A Minibinder for Ribosome-Binding Factor A

The starting design is a helical minibinder of 93 residues, modelled with its first and third helices against ribosome-binding factor A from an Acidobacteriota bacterium. All structures and binding effects described here are computed predictions, and none is an experimental finding.

Target sequence: MQPSRRPQRIALQIQHEVSVMISRDMKDRRVGFVTVTGVQMSPDLRHARIFVSLMGSEEEKKESMDTLTHAAGWIRRELGQRIRMKFVPEIAFLTDTSQDYGRHIDELIDKIHGNTDE

Starting binder sequence: GEEEVYRIKDRLERIQEEIDALPEDMTADDVAEFRSLTERLAESIEEADARLPEIEDPRARMGAQTFINNHKSIRNVAFQMLRFEEEDLAAAQ

In silico complex, binder last:
């Protein structure tokens, strides 16, 4: 007997729809450049932790996270219209530091090679 | 250039919509379609990634890098789910 994969399917759908909302539909451009790296659903499906990787300076990253957190209510309402769910989960945005490390390495490599596109 | 990368972005989004439309309980035919879609997603991501240096404007390149990264993350999750579904089919034999 296999357990349902419904939480994983919902998490993938949320990941996709949130990334679209941020990149295309969100009007507050202070959100900056955001990668949605994963979504964790609580066992009761009432909460979703949305992990993001942010680009930019530490100030820009803080502003991005603040913007996302401020928009969480709007994002939750939009999810309810885009994904068929029994309950629309409460959402929270958290930083995914594993992606930040990879970008840091890429930035360091660029500095070493003197890579500037201006 | 930038236009070609954003055309690929539209294709990636359409592929993801088809993945999202797959049923929760997949038949063998559904799993085969899931694999095909995920492989097309991966190929389209690689095409966009290869064209990224063609974008000269740094701000536009960062935007393109961002949607490419979003789809790379989605691709990784999709392959994990696909592997599970294929193993589940094999075990049901």
């Amino acid at each position: 007997m296999q357990p349902s994969r419904r939480p994983q399917r919902i998490a993938l759908q949320i990941q996709h729809e949130v990334s679209v909302m941020i990149s295309r539909d969100m009007k507050d451009r202070r959100v900056g450049f955001v990668t949605v790296t994963g979504v964790q659903m609580s066992p009761d499906l009432r909460h979703a932790r949305i992990f993001v990787s942010l680009m930019g300076s530490e100030e820009e990253k803080k502003e991005s996270m603040d913007t996302l957190t401020h928009a969480a209510g709007w994002i939750r309402r939009e999810l309810g219209q885009r994904i068929r769910m029994k309950f629309v989960p409460e959402i929270a945005f958290l930083t995914d530091t594993s992606q930040d490390y990879g970008r840091h390495i890429d930035e360091l490599i660029d500095k070493i090679h003197g890579n500037t596109d201006e | 250039g930038e236009e070609e990368v954003y055309r690929i972005k539209d294709r990636l989004e359409r592929i993801q919509e088809e993945i999202d439309a797959l049923p929760e309980d997949m038949t063998a035919d559904d799993v085969a379609e899931f694999r095909s879609l995920t492989e097309r997603l991966a190929e389209s991501i690689e095409e966009a990634d290869a064209r990224l240096p063609e974008i000269e404007d740094p701000r536009a390149r960062m935007g393109a890098q961002t949607f490419i990264n979003n789809h790379k993350s989605i691709r990784n999750v999709a392959f994990q789910m696909l592997r599970f579904e294929e193993e589940d089919l094999a075990a049901a034999q």

The binder's first helix and the following loop meet the target's helical region around R6, R9 and H16. The binder's third helix crosses the target's strand residues F33 to T37, then continues over target Q15 and L12 toward the target's N-terminus.

The first candidate is E85->V, late in the binder's third helix, where the glutamate only grazes target R5. Introduce it and the model gives essentially no shift in binding. Valine has no lasting contact, and binder M81 leaves target L12. The glutamate seems to contribute little here, and the starting design stays.

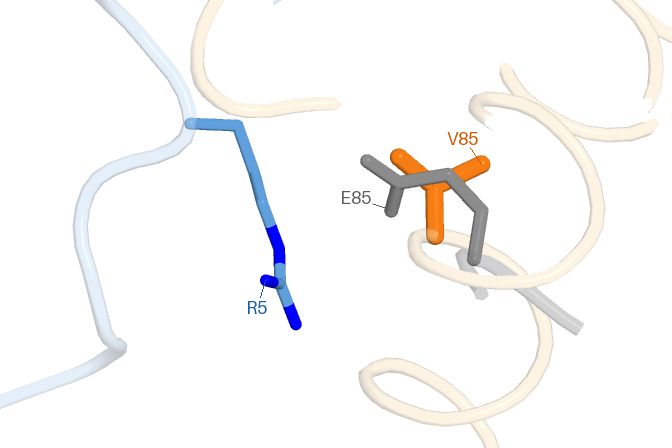
E85->V beside target R5, with the old side chain gray, the new one orange and target residues blue, as in all the close-ups. In every panel, a dashed line is a polar contact in that particular model; only those that persist from model to model count as bonds in the text.

Binder N70, in the middle of the third helix, packs against target S19 and T35 and hydrogen-bonds to the backbone of target V34 and V36. Once N70->K is introduced, the predicted interaction weakens, and the model cannot place the binder reliably. An asparagine amide can both donate and accept hydrogen bonds along a strand edge, which lysine probably cannot imitate.

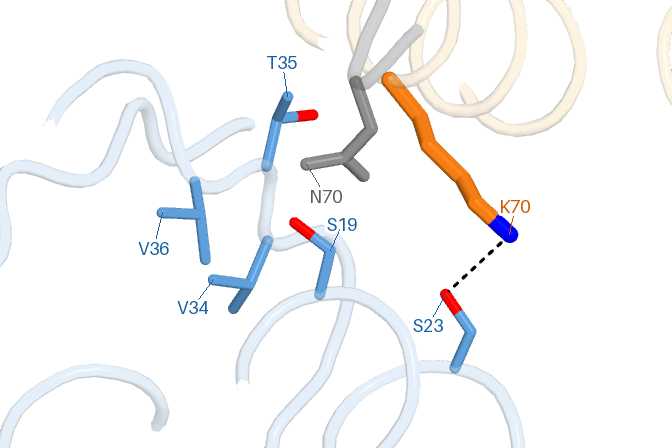
N70->K with target S19, S23, V34, T35 and V36.

Next comes Y6->F/F84->N. Binder Y6, in the first helix, has no regular target partner, while F84, in the third, brushes target R5. Against the starting design, this candidate wins on predicted affinity by a wide margin and becomes the best design so far. F6 remains out of contact, and N84 packs against R5. A small polar residue may suit that charged neighborhood better than a phenyl ring, but the contacts hardly explain so large a gain, and neither edit is tested alone.

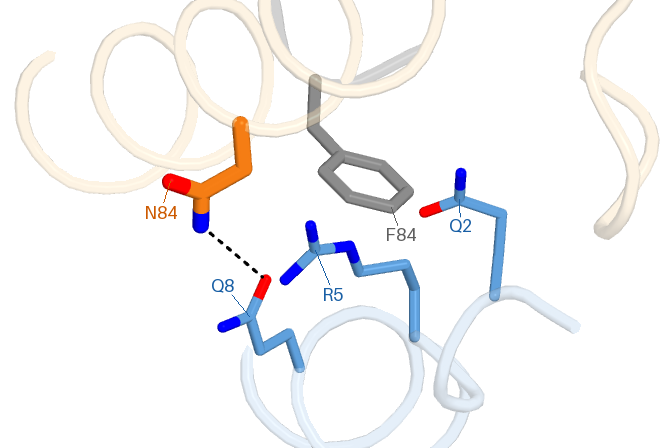
F84->N with target Q2, R5 and Q8.

D20->E lengthens an acid in the first helix. The aspartate has a backbone hydrogen bond with target R9, packs against target Q13 and lies near the like charge of target E17. The variant is predicted to bind better, and the edit is carried forward. Glutamate keeps those relationships and hydrogen-bonds to target H16, although binder I19 loses its backbone bond to R9. The extra methylene probably lets the carboxylate reach the histidine more comfortably.

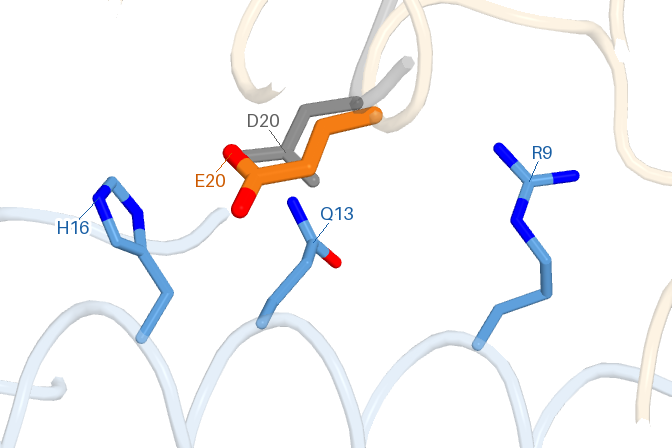
D20->E with target R9, Q13 and H16.

I74->L alters a third-helix residue that rests on target L12, Q15 and H16. This edit seems to help binding in the model and is kept too. Leucine touches Q15 and H16 but no longer L12. Meanwhile binder E13 and E20 gain packing against H16, and binder E24 against target R9. Moving the side chain's branch outward may let the neighboring helix settle more closely.

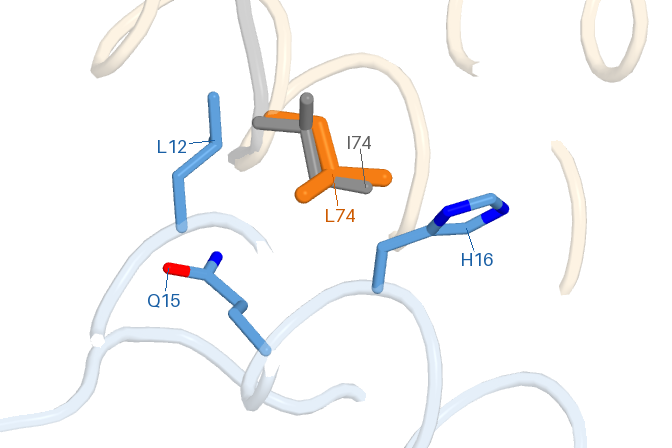
I74->L with target L12, Q15 and H16.

L74->F/N84->S replaces that leucine, on target Q15 and H16, along with the asparagine, which now just skims target Q8. Per the model, the pair greatly impairs recognition of the target. F74 packs against L12 and H16 but leaves Q15, and S84 hydrogen-bonds to target R5. Binder Q16 gains a bond to H16, while binder R59 loses target F33. The ring may be too bulky for this spot, though the serine could share the blame.

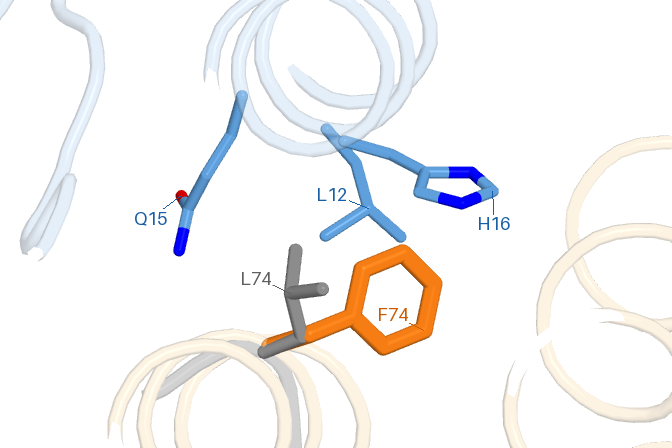
L74->F with target L12, Q15 and H16, the old binder laid onto the new pose.

Near the end of the third helix, D88 forms a salt bridge with target R5 in the best design so far. Introduce D88->S and predicted binding stays about level, so the aspartate remains. Serine hydrogen-bonds to R5 and packs against target Q2. At this edge of the interface, a neutral polar contact appears to serve as well as a charge pair.

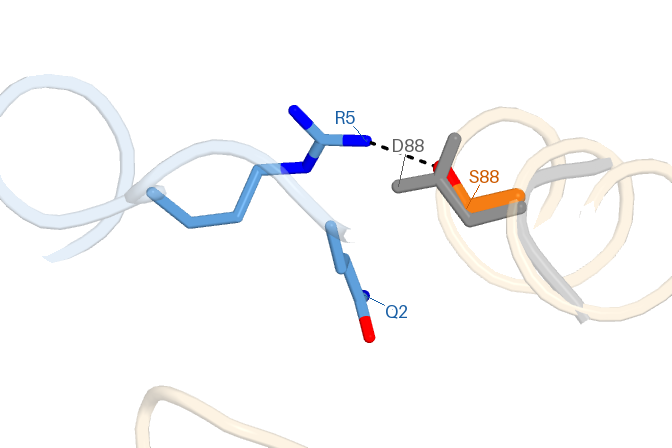
D88->S with target Q2 and R5, the old binder laid onto the new pose.

At the other end of that helix, binder R59 lies against target F33. Once R59->H is introduced, the modelled interaction persists much as before, and the edit is not adopted. Histidine also lies against F33, suggesting that covering the ring does not require arginine.

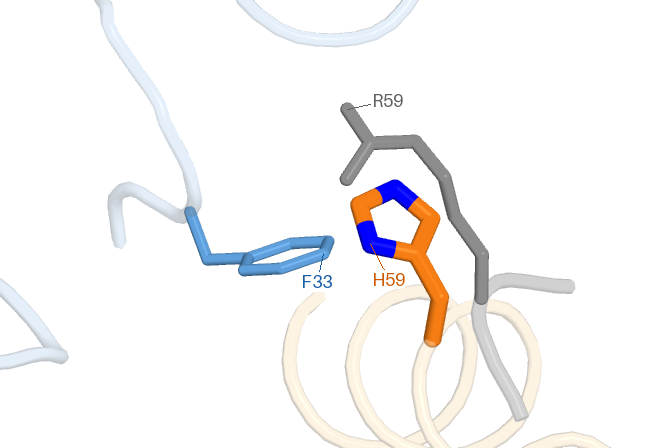
R59->H with target F33.

Q16->R/S73->T touches both helices. Binder Q16 packs against target H16, while binder S73 hydrogen-bonds to target Q15 and the backbone of target V36 and T37. Against the best design so far, the candidate loses heavily on predicted affinity, and no dependable binding arrangement emerges. Threonine keeps a hydroxyl, but its methyl may crowd the strand. Arginine may instead be the trouble, since the two effects cannot be separated.

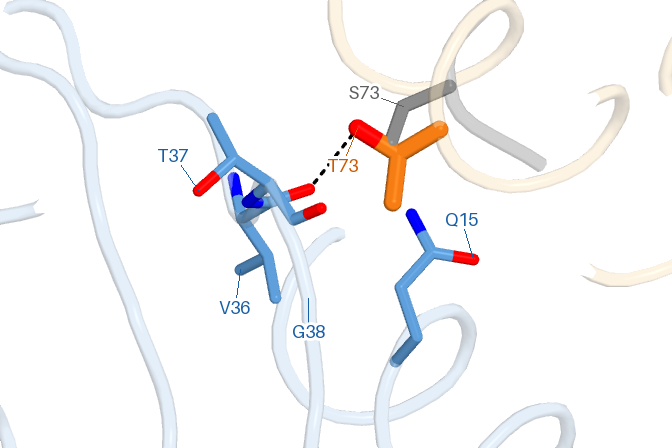
S73->T with target Q15, V36, T37 and G38.

S73->Q/L74->D changes the same strand-bonding serine and its neighbor, the leucine on target Q15 and H16. This variant is expected to bind far worse. Q73 still bonds to Q15 and packs against target T35 and T37, but the backbone bonds are gone, and D74 scarcely reaches H16. The binder shifts, gaining a salt bridge from its R59 to target E60 while its E13 lets go of H16. Both a longer residue at the strand and a charge in place of nonpolar packing are plausible costs.

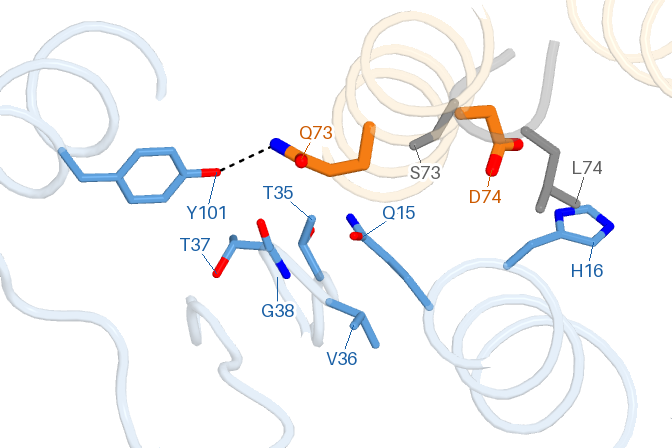
S73->Q/L74->D with target Q15, H16, T35, V36, T37, G38 and Y101.

N70->G removes the side chain that packs against target S19 and T35 and bonds to the V34 and V36 backbone. In the model, it seems to hurt binding severely. Glycine makes only glancing contact with T35. Binder S73 loses its bond to V36, and binder T66 slips off target F33. The asparagine probably holds this stretch in register with the strand, and glycine may also loosen the helix.

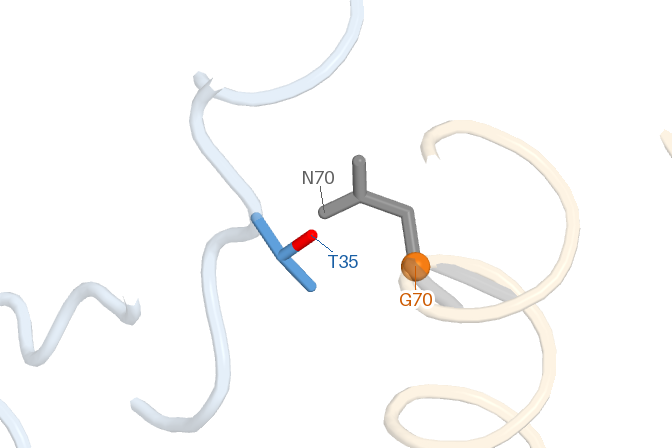
N70->G with target T35, the old binder laid onto the new pose.

S73->D changes only the serine that bonds to target Q15, V36 and T37. Per the model, it sharply impairs recognition, leaving the binder's position uncertain. A carboxylate is larger than a hydroxyl, costly to strip of water and unable to donate a hydrogen bond to a backbone carbonyl. Together with the threonine and glutamine candidates, this suggests a tight site suited to serine.

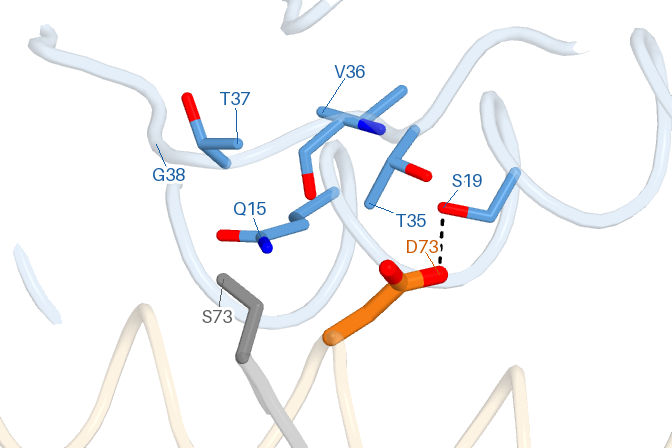
S73->D with target Q15, S19, T35, V36, T37 and G38.

In Q16->R/E20->D, both old binder residues pack against target H16, and E20 also bonds to it and contacts target R9 and Q13. Introduce the pair and what you get is a steep decline in predicted binding. R16 still packs against H16, but D20 retains only its unfavorable closeness to target E17. Binder E13 and E24 lose packing as well. The result agrees with the earlier preference for glutamate at 20, although the arginine may add to the loss.

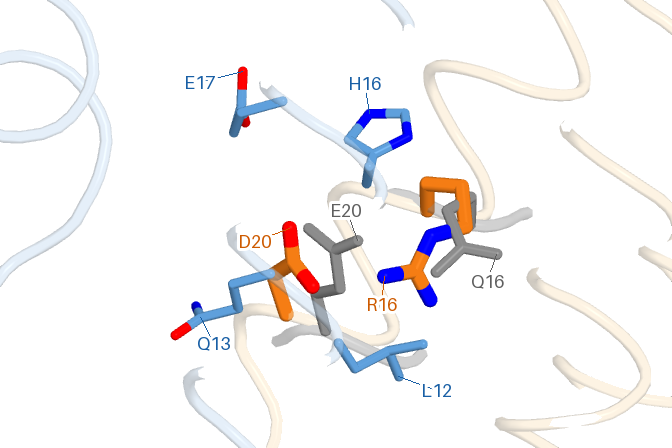
Q16->R/E20->D with target L12, Q13, H16 and E17.

N70->I puts a branched hydrocarbon in place of the amide bonded to target V34 and V36. Once it is introduced, the computed interaction weakens greatly. Isoleucine packs only against target S19, and the binder moves, losing contacts with target H16, R9 and F33. Lysine, glycine and isoleucine differ widely, yet all lack the amide, which points to its backbone bonds as the likely requirement.

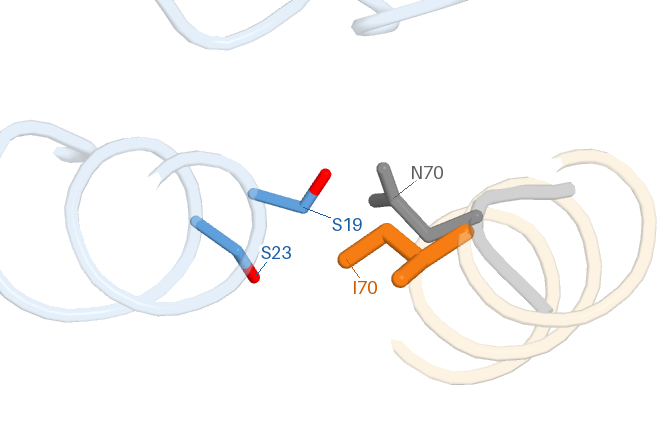
N70->I with target S19 and S23, the old binder laid onto the new pose.

N84->R replaces the binder asparagine that lightly touches target Q8. Against the best design so far, it roughly ties on predicted affinity and is not kept. Arginine sits near the like charge of target R5 without evident cost, perhaps because both side chains can turn toward water. The earlier large gain therefore seems not to depend on asparagine specifically.

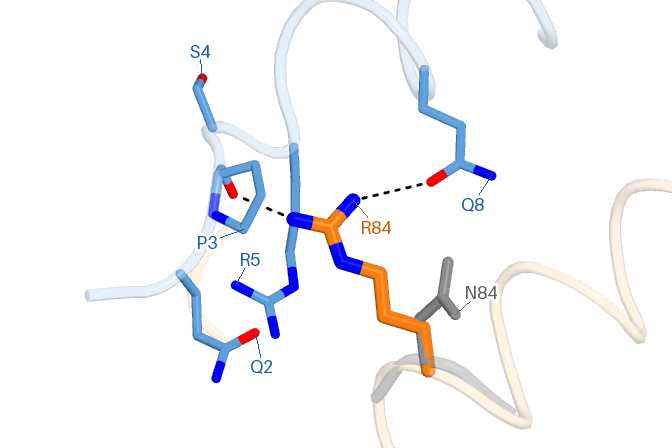
N84->R with target Q2, P3, S4, R5 and Q8.

M26->Q lies in the loop after the binder's first helix, where methionine has only a faint contact with target R9. The variant is predicted to bind about equally, and methionine stays. Glutamine is just as marginal, so its polarity probably matters little. Binder E85 loses a salt bridge to target R5, apparently without consequence.

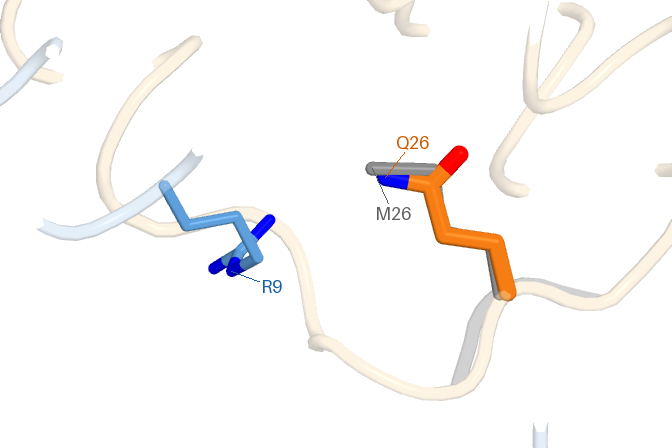
M26->Q with target R9, the old binder laid onto the new pose.

E24->D/R59->M edits two distant positions. Binder E24, in the loop, pairs with target R6 and packs against target R9, while binder R59 covers target F33. The pair seems not to matter for modelled binding and is set aside. D24 forms its salt bridge with R9 instead, and M59 still covers F33. Each replacement plausibly does the job of the residue before it.

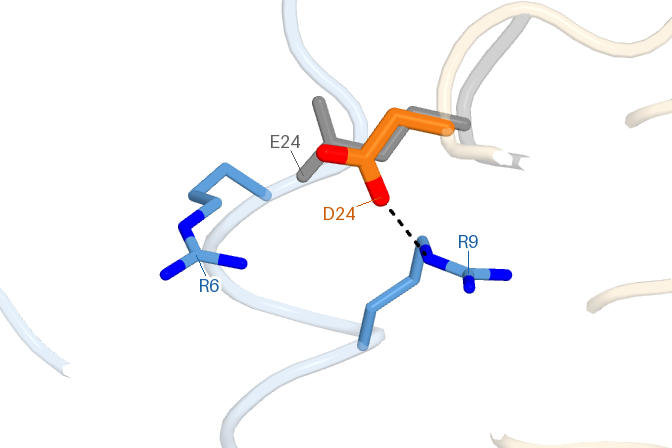
E24->D with target R6 and R9.

E20->R reverses the charge of the binder residue that bonds to target H16 and R9, packs against Q13 and lies near E17. Per the model, it strongly impairs recognition. Arginine does form a salt bridge with E17 and packs against H16, but the binder shifts, its E13 losing H16 and its E24 losing target R6. The new charge pair apparently cannot repay the disruption around it.

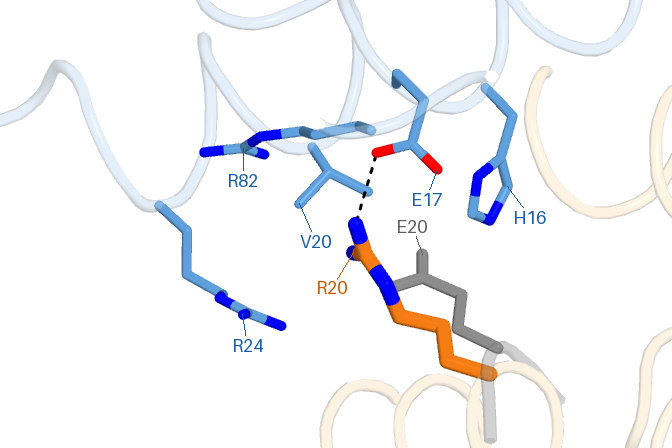
E20->R with target H16, E17, V20, R24 and R82, the old binder laid onto the new pose.

E20->K places an amine at the same position among target R9, Q13 and H16. Introduce it and predicted binding falls a long way. Lysine finds no stable partner, the binder is displaced, and its loop loses bonds to target R9 and R6. Considering aspartate, arginine and lysine together, the position appears to need both glutamate's reach and its ability to accept a hydrogen bond.

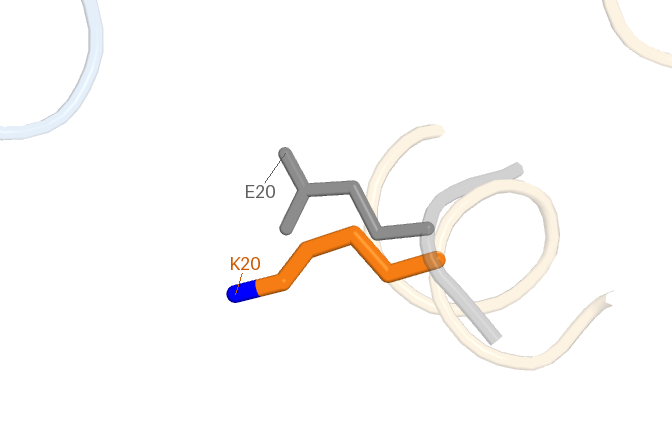
E20->K, drawn without target residues, the old binder laid onto the new pose.

The best design overall carries Y6->F/D20->E/I74->L/F84->N. It is predicted to bind far better than the starting design, and its interface is modelled with confidence.

Final binder sequence: GEEEVFRIKDRLERIQEEIEALPEDMTADDVAEFRSLTERLAESIEEADARLPEIEDPRARMGAQTFINNHKSLRNVAFQMLRNEEEDLAAAQ

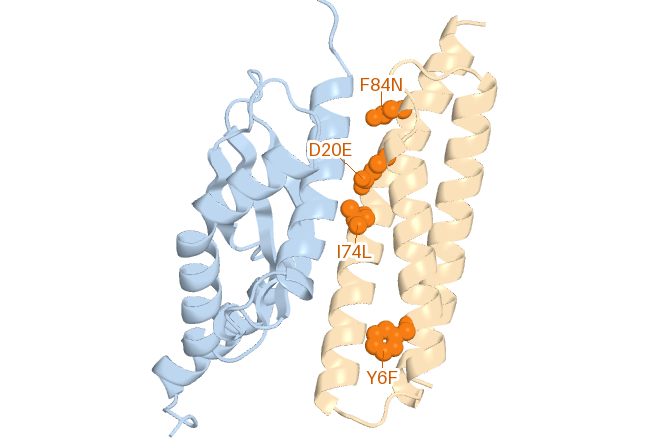
The final complex, with the target pale blue, the binder pale orange and the side chains that differ from the start as orange spheres.

For this target, the predictions favor small polar side chains along the strand edge: asparagine at binder position 70 for the backbone of target V34 and V36, and serine at 73 for target V36, T37 and Q15. Around target H16 they favor glutamate at 20 and leucine at 74, supported by binder E13 and Q16. Binder M62, T66, V77 and M81 supply further packing, though they are never varied.

The margins appear more forgiving. Position 59 can cover target F33 with several side chains, either acid seems to serve at 24, and 26, 84, 85 and 88 tolerate the single edits tried. F6 and a polar residue at 84 are worth retaining together. The predictions argue against replacing N70, enlarging or charging S73, and shortening E20 or making it positive, even to pair with target E17. Aromatic or acidic residues at 74 and arginine at 16 also look unfavorable, although that evidence comes only from combined edits.